# Editing a minibinder against a DUF3494 domain-containing protein

The target is a DUF3494 domain-containing protein.

Target sequence: MAANKNIRIGPVALTTTLTTNILNPQTLTGGVSAGGTSNTATYLLIRHIRIANKTASAATFSLWIGATGANTAGTEFMGTAQSVPANSYVDWYGMIRLDTADFLVGGAGTTTALTFEAEGEIGVAG

Starting binder sequence: QSYEEAMEFMRNPEDGRRLWRFMARNPERFFSGLFKEPGESEEENRERYLRRMMEAMREMREEQ

The two are predicted to dock like this:
Amino acid sequence: MAANKNIRIGPVALTTTLTTNILNPQTLTGGVSAGGTSNTATYLLIRHIRIANKTASAATFSLWIGATGANTAGTEFMGTAQSVPANSYVDWYGMIRLDTADFLVGGAGTTTALTFEAEGEIGVAG
Amino acid sequence: QSYEEAMEFMRNPEDGRRLWRFMARNPERFFSGLFKEPGESEEENRERYLRRMMEAMREMREEQ
């Protein structure tokens, strides 16, 4: 019987390369098996995203959901160039599903300003 | 309607994938304005998104 596992992703720094794959089920290991042998997640449910800005200037981020490296117009998740105020953060609470062919793609408008973190759960047999 | 019902639906490989694909066909409708707003609680933000999911689930069933 497969059991879902809660996971925490990040924090990781967002780069300015907007084709960067931030999340995909197949890159999530360690939390799904004992002893260091991974069962690759077959899907990821993301319940919370936080993007934090520790600099004294507002900075923007953009996210898409699609194929690896894709940021095709019309696939935006939460819009593009969304602002995070100086010394602050933005949150989203909800639920989205990424299957093995789905990627959260994106980055920031300024290097070394924003960090991305998320919380969710994964399934490994299903 | 509840968060737990939505979680269970999304865990099902066929239902979860169908719902996601249905919503992704219209991202401006389902994925715009998702950030928690000033003065909005975590639960209120989650509820706004859940309502969009439930709307999509209903429409998806009616189109079957």
């Amino acid at each position: 019987m497969a059991a879902n596992k809660n996971i925490r992703i990040g924090p990781v720094a967002l780069t300015t390369t907007l084709t960067t794959n931030i999340l995909n089920p197949q890159t999530l290991t360690g939390g799904v098996s004992a002893g260091g042998t991974s069962n690759t997640a077959t899907y990821l449910l993301i319940r919370h995203i936080r993007i934090a800005n520790k600099t004294a200037s507002a900075a923007t981020f953009s996210l898409w959901i699609g194929a690896t490296g894709a940021n095709t117009a019309g696939t935006e998740f939460m819009g593009t160039a969304q602002s995070v105020p100086a010394n602050s953060y933005v949150d989203w609470y909800g639920m989205i599903r990424l299957d093995t062919a789905d990627f959260l793609v994106g980055g920031a408008g300024t290097t070394t300003a924003l960090t991305f973190e998320a919380e969710g759960e994964i399934g490994v047999a299903g | 309607q509840s968060y737990e019902e939505a979680m269970e639906f999304m865990r099902n490989p066929e239902d979860g994938r169908r719902l996601w694909r249905f919503m992704a066909r219209n991202p401006e409708r389902f994925f715009s304005g998702l950030f928690k707003e000033p003065g909005e609680s975590e639960e209120e933000n989650r509820e706004r998104y859940l309502r969009r999911m439930m709307e999509a689930m209903r429409e998806m069933r009616e189109e079957q």

None of these binders has been made or assayed, and all structures and binding effects are computed predictions.

## 1. Positions 11, 27 and 34

The first candidate changes the binder's arginine 11 to methionine, proline 27 to alanine and leucine 34 to phenylalanine. Arg11 forms a salt bridge with target Glu121, Pro27 grazes target Gly74 and Glu76, and Leu34 rests on target Phe77, Met78 and Trp92.

Predicted binding is weaker, so the starting design remains the parent sequence. The complex cannot be modelled reliably, and no single edit can be blamed.

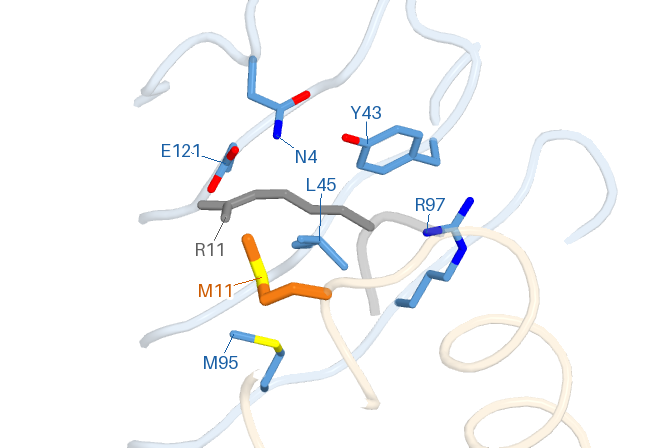
Arginine 11 to methionine, with the old side chain gray, the new one orange, and target residues including Arg97 and Glu121 blue. Each close-up shows one of several predicted models, with close polar atoms joined by dashes; only those that persist from model to model count as bonds in the text.

## 2. Position 36

The edit is lysine 36 to arginine. This loop residue lies against target Asp91 and Tyr93, making a backbone-to-backbone hydrogen bond with Asp91.

Predicted binding is about the same, and the edit is dropped. Arginine keeps these contacts, as expected when the charge is conserved and the hydrogen bond uses only main-chain atoms.

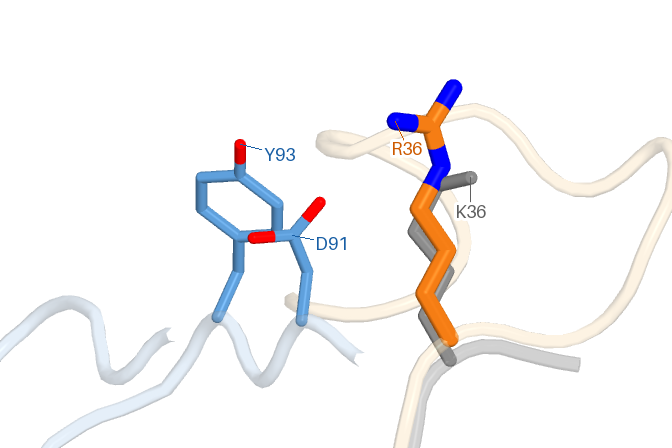
Lysine 36 to arginine, beside target Asp91 and Tyr93.

## 3. Position 20

In helix 2, tryptophan 20, which leans on target Ile65, changes to aspartate.

This candidate is predicted to bind much more tightly and becomes the parent sequence. Asp20 contacts target Ile96 and Arg97, hydrogen bonding to the Arg97 backbone, while binder Phe31 also reaches Ile96. Removing the bulky indole may let the binder settle against this strand.

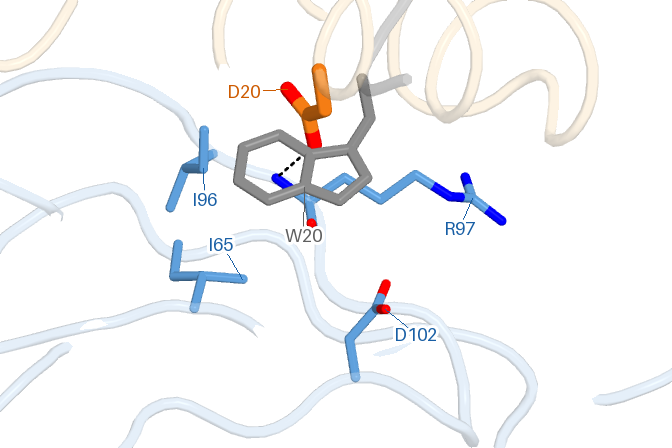
Tryptophan 20 to aspartate, near target Ile65, Ile96 and Arg97.

## 4. Position 11

Next comes arginine 11 to asparagine, in helix 1. The arginine pairs with target Glu121, and its backbone hydrogen bonds to target Arg97.

The edit is predicted to diminish binding sharply and is discarded. Asn11 only brushes target Leu45 and Arg97. Short and neutral, it cannot replace the salt bridge, which probably explains the loss.

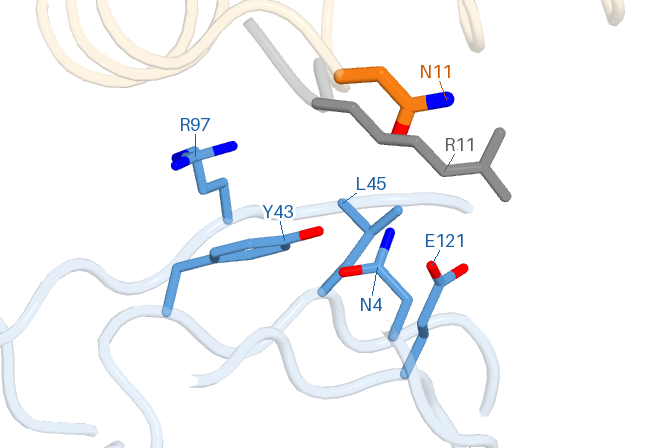
Arginine 11 to asparagine, near target Leu45, Arg97 and Glu121.

## 5. Position 20

Aspartate 20 changes to leucine. The aspartate touches target Ile96 and hydrogen bonds to the neighboring Arg97 backbone.

Predicted binding hardly moves, so Asp20 stays. Leucine nestles against target Ile65 and Ile96, and binder Arg21 gains a salt bridge with target Asp102. These gains plausibly offset the lost hydrogen bond.

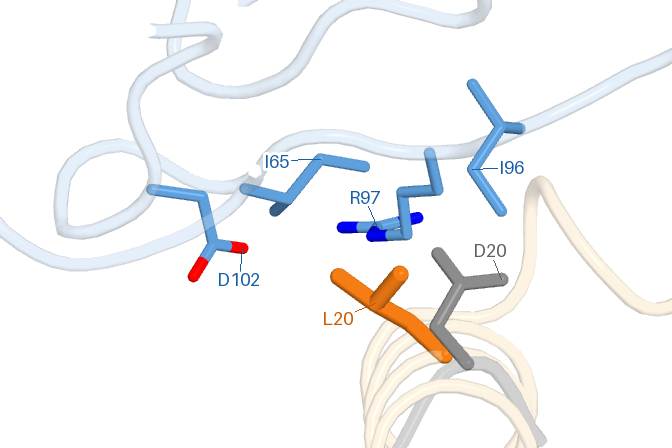
Aspartate 20 to leucine, among target Ile65, Ile96, Arg97 and Asp102.

## 6. Position 7

The edit is methionine 7 to threonine, at a helix 1 site touching target Arg47 and Met95.

The candidate is predicted to bind about as tightly as the parent sequence, which stands. Threonine retains only the Met95 contact, suggesting that methionine's reach to Arg47 adds little.

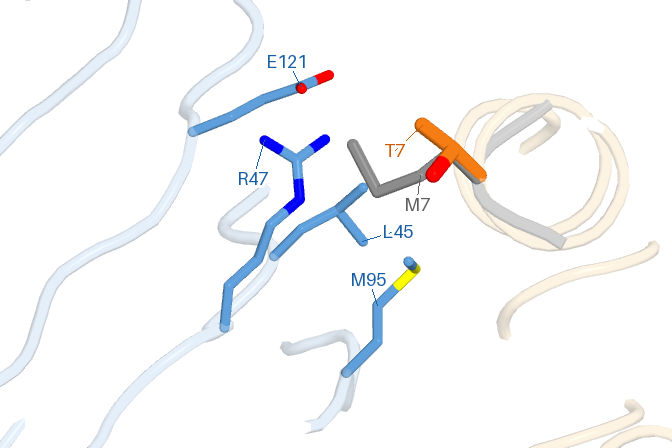
Methionine 7 to threonine, near target Arg47 and Met95.

## 7. Positions 7, 27 and 34

This candidate combines methionine 7 to threonine, proline 27 to glycine and leucine 34 to isoleucine. Met7 contacts target Arg47 and Met95, Pro27 meets target Gly74, and Leu34 lies on target Phe77, Met78 and Trp92.

Predicted binding is stronger, and all three edits enter the parent sequence. Thr7 keeps Met95, Gly27 skims Gly74 and Glu76, and Ile34 retains leucine's hydrophobic partners. Binder Arg21 also pairs with target Asp102. The threonine edit alone was neutral, so the others may matter, but their contributions cannot be separated.

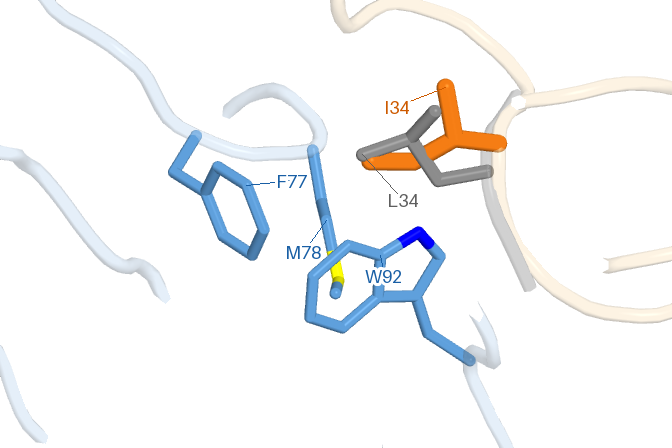
Leucine 34 to isoleucine, against target Phe77, Met78 and Trp92.

## 8. Position 11

Arginine 11 to asparagine is tried on the updated parent sequence. Arg11 still bonds to target Glu121 and Arg97, and now sits near the like charge of target Arg47.

The candidate is predicted to bind more weakly and is set aside. Asn11 hydrogen bonds to target Asn4 and Tyr43. Apparently neither these bonds nor relief from charge repulsion repays the loss of arginine's contacts.

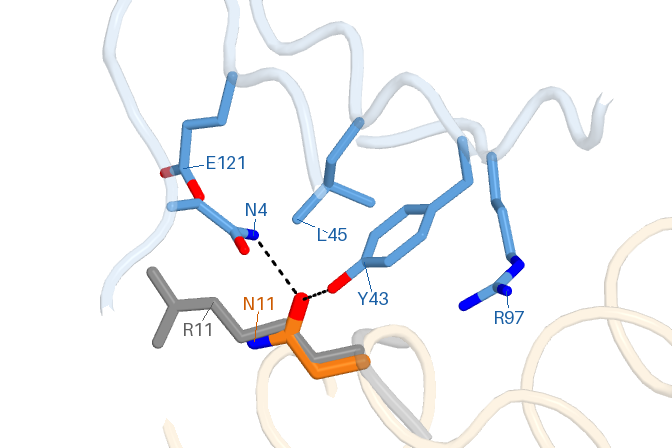
Arginine 11 to asparagine, near target Asn4, Tyr43 and Glu121.

## 9. Position 45

In helix 4, asparagine 45 changes to phenylalanine. The asparagine lies against target Tyr93 and hydrogen bonds to its backbone.

Predicted binding is far weaker, and Asn45 is retained. The new ring contacts target Trp92 and Tyr93 but cannot make that bond. Satisfying the target's backbone seems to matter more here than adding aromatic surface.

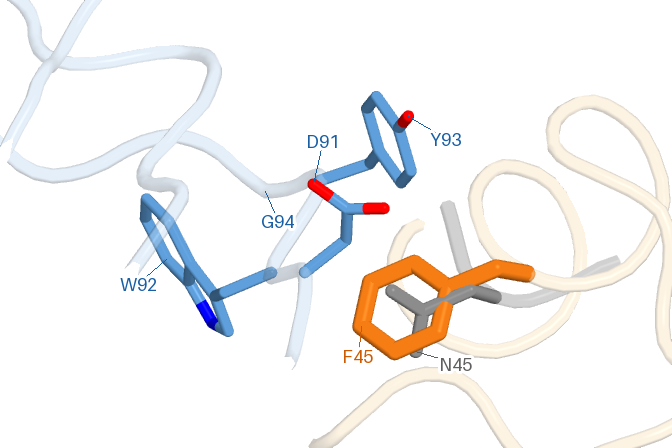
Asparagine 45 to phenylalanine, beside target Trp92 and Tyr93.

## 10. Position 45

The same partner of target Tyr93 is edited again, this time from asparagine 45 to arginine.

This is predicted to diminish binding greatly, leaving the parent sequence unchanged. No trustworthy bound arrangement emerges. Arginine can donate hydrogen bonds, but it may be too long for a site that suits a compact amide.

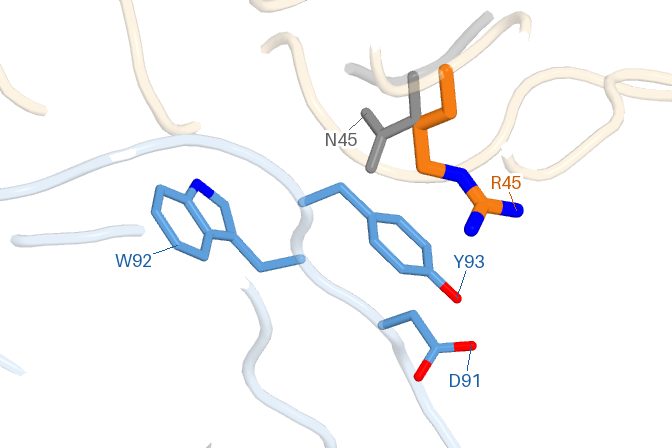
Asparagine 45 to arginine, with target Asp91, Trp92 and Tyr93.

## 11. Position 10

The edit is methionine 10 to phenylalanine. From helix 1, Met10 fits against target Leu45, Met95, Ile96 and Arg97, with a backbone hydrogen bond to Arg97.

The candidate is predicted to bind much more weakly and is not kept. Phe10 loses Ile96 but preserves the other contacts. A rigid ring likely follows this surface less well than flexible methionine.

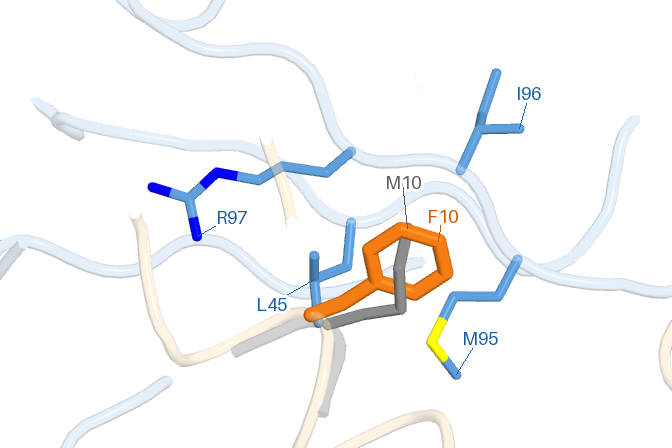
Methionine 10 to phenylalanine, among target Leu45, Met95, Ile96 and Arg97.

## 12. Position 17

Arginine 17 changes to glutamate in helix 2. The arginine forms a salt bridge with target Asp99, despite lying near target Arg97.

Predicted binding is much weaker, so Arg17 stays. The binder's placement becomes uncertain. Reversing the charge presumably turns attraction to Asp99 into repulsion.

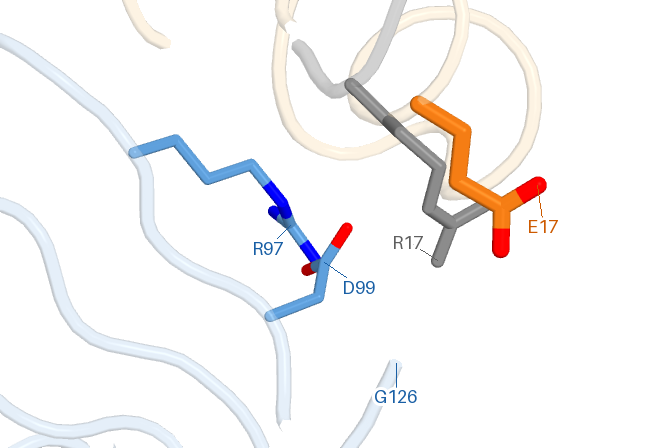
Arginine 17 to glutamate, overlaid on the parent sequence's pose near target Arg97 and Asp99.

## 13. Position 31

Here the edit is phenylalanine 31 to methionine. This helix 3 ring contacts target Ile65, Phe77 and Ile96, while its backbone hydrogen bonds to that of target Met78.

The edit is predicted to diminish binding substantially and is abandoned. Met31 keeps only Phe77, and binder Tyr49 loses its hydrogen bond to target Met95. Spanning this hydrophobic patch appears to take a broad ring.

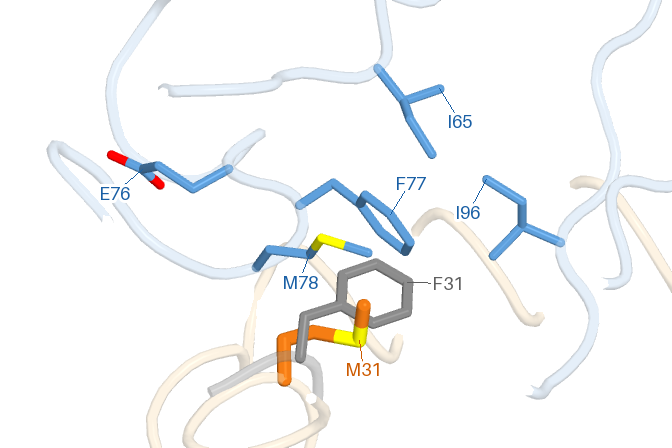
Phenylalanine 31 to methionine, near target Ile65, Phe77 and Ile96.

## 14. Position 25

Arginine 25, a helix 2 residue in glancing contact with target Gly74, changes to lysine.

Predicted binding is essentially unchanged, and the parent sequence stands. Lysine is just as peripheral, so this conservative exchange probably has little to disturb.

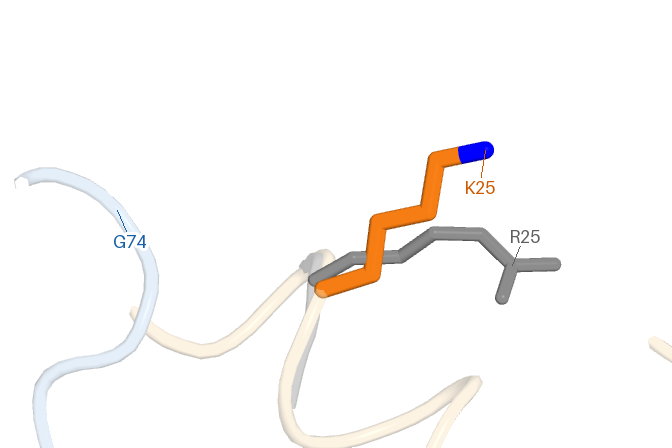
Arginine 25 to lysine, near target Gly74.

## 15. Positions 20, 31 and 49

The edits are aspartate 20 to phenylalanine, phenylalanine 31 to tyrosine and tyrosine 49 to methionine. Asp20 bonds to target Arg97, and Phe31 spans target Ile65, Phe77 and Ile96. Tyr49, in helix 4, covers target Trp92, Gly94 and Met95 and hydrogen bonds to the Met95 backbone.

Together they are predicted to diminish binding, and none is kept. Phe20 touches target Ile65, Arg97, Leu98 and Asp102, Tyr31 keeps the ring's partners, and Met49 loses Met95. Each position gives up a hydrogen bond, so the cause remains unresolved.

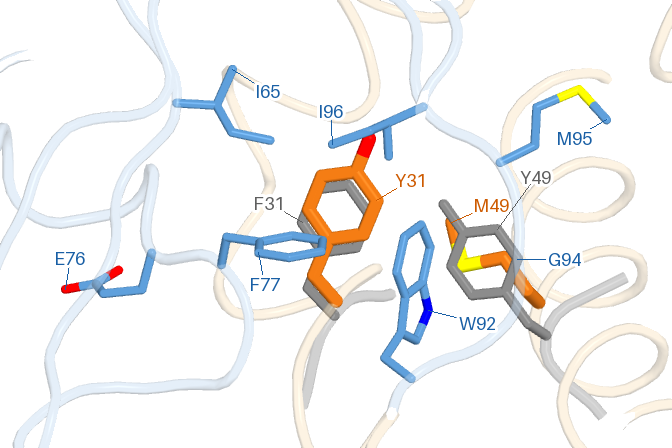
Phenylalanine 31 to tyrosine and tyrosine 49 to methionine, with target Ile65, Phe77, Trp92 and Met95.

## 16. Positions 3, 12 and 31

This candidate carries tyrosine 3 to glutamate, asparagine 12 to glutamine and phenylalanine 31 to methionine. Tyr3 contacts target Arg47 and Met95 and hydrogen bonds to the target's Gly94 backbone. Asn12 brushes target Arg97, and Phe31 occupies its hydrophobic patch.

It is predicted to bind more weakly and is passed over. Glu3 scarcely reaches Met95, Gln12 remains marginal, and Met31 again keeps only target Phe77. The position 31 edit, costly alone, probably contributes.

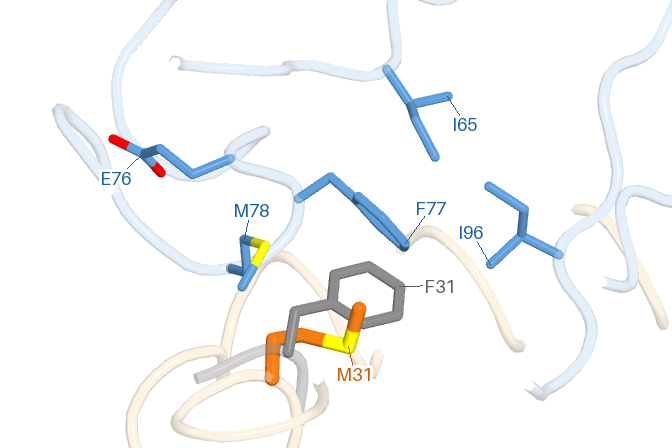
Phenylalanine 31 to methionine, with target Ile65, Phe77, Met78 and Ile96.

## 17. Positions 3, 35 and 46

Three edits come together: tyrosine 3 to phenylalanine, phenylalanine 35 to tyrosine and arginine 46 to histidine. Tyr3 bonds to target Gly94, and Arg46 grazes target Tyr93. The loop residue Phe35 sits among target Phe61, Met78, Val90, Asp91 and Trp92.

Predicted binding is far weaker, and all three are discarded. The modelled complex is too uncertain to show contacts. Removing a bonding hydroxyl at position 3 or adding one to the largely nonpolar site at 35 could be responsible.

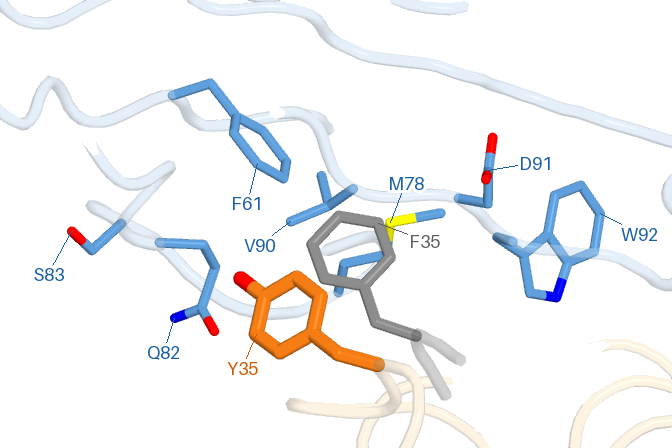
Phenylalanine 35 to tyrosine, overlaid on the parent sequence's pose among target Phe61, Met78, Val90 and Trp92.

## 18. Position 3

Tyrosine 3 to glutamate now appears alone, at the helix 1 site that meets target Arg47, Gly94 and Met95.

The candidate is predicted to bind far more weakly, so Tyr3 stays. Glutamate makes only faint contact with Arg47 and Met95 and forms no salt bridge. The ring's packing and its hydrogen bond to Gly94 are the likely losses.

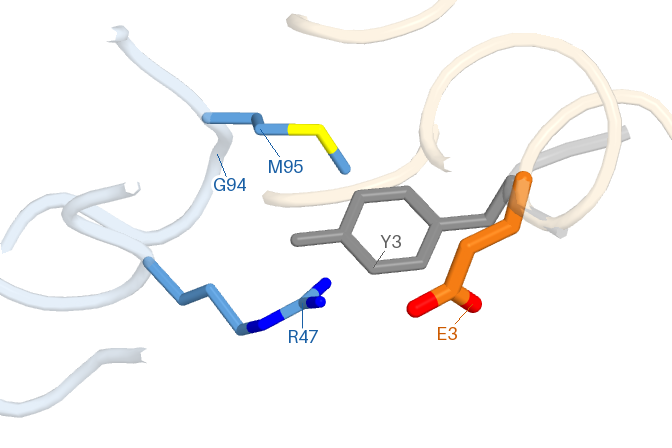
Tyrosine 3 to glutamate, near target Arg47, Gly94 and Met95.

## 19. Position 20

Aspartate 20 to leucine is revisited. In the current parent sequence, Asp20 contacts target Arg97 and bonds to its backbone, but no longer lies against target Ile96.

The edit is predicted to boost binding and is adopted. Leu20 contacts target Ile65, Ile96 and Arg97, probably filling this hydrophobic site without tryptophan's bulk. The same edit was neutral earlier, so its value seems to depend on the surrounding sequence.

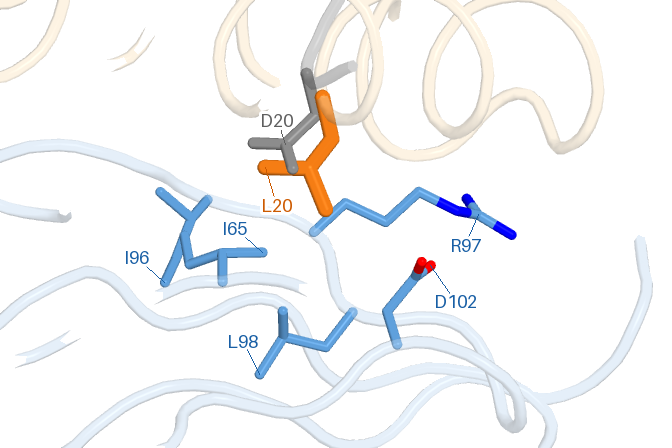
Aspartate 20 to leucine, among target Ile65, Ile96, Arg97 and Leu98.

## What the predictions favor

Candidate 19 is the best overall, predicted to bind much more tightly than the starting design. It carries Thr7, Leu20, Gly27 and Ile34.

Final binder sequence: QSYEEATEFMRNPEDGRRLLRFMARNGERFFSGIFKEPGESEEENRERYLRRMMEAMREMREEQ

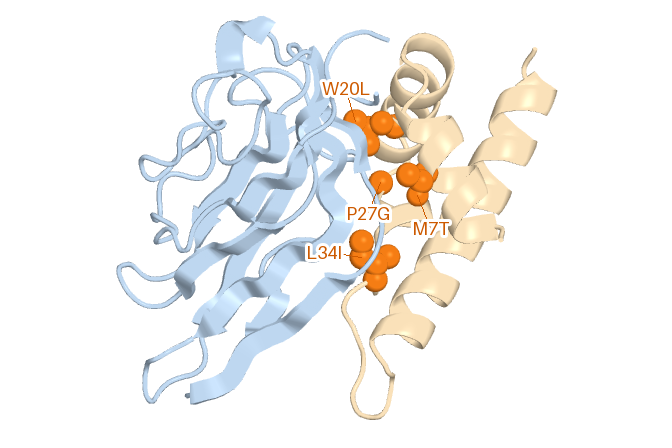
The final complex, with the target pale blue, the binder pale orange and side chains that differ from the start as orange spheres.

The predictions favor hydrophobic side chains of matched shape: flexible methionine at binder position 10 against target Leu45 and Ile96, and leucine at 20 with phenylalanine at 31 over target Ile65 and Ile96. Binder Ile34 and Phe35 cover the patch around target Met78 and Trp92, though neither position was edited alone.

Polar contacts complete the modelled interface. Binder Lys36, Asn45 and Tyr49 hydrogen bond to the target's backbone at Asp91, Tyr93 and Met95, while arginines at binder positions 11, 17 and 21 pair with target Glu121, Asp99 and Asp102. Tyrosine is favored at binder position 3, beside target Met95. Positions 7, 25 and 36 tolerate the substitutions tried.

The binder edits to avoid, by these predictions, are a bulky ring at 10, tryptophan at 20, methionine at 31, large side chains at 45, asparagine at 11, and glutamate at 3 or 17.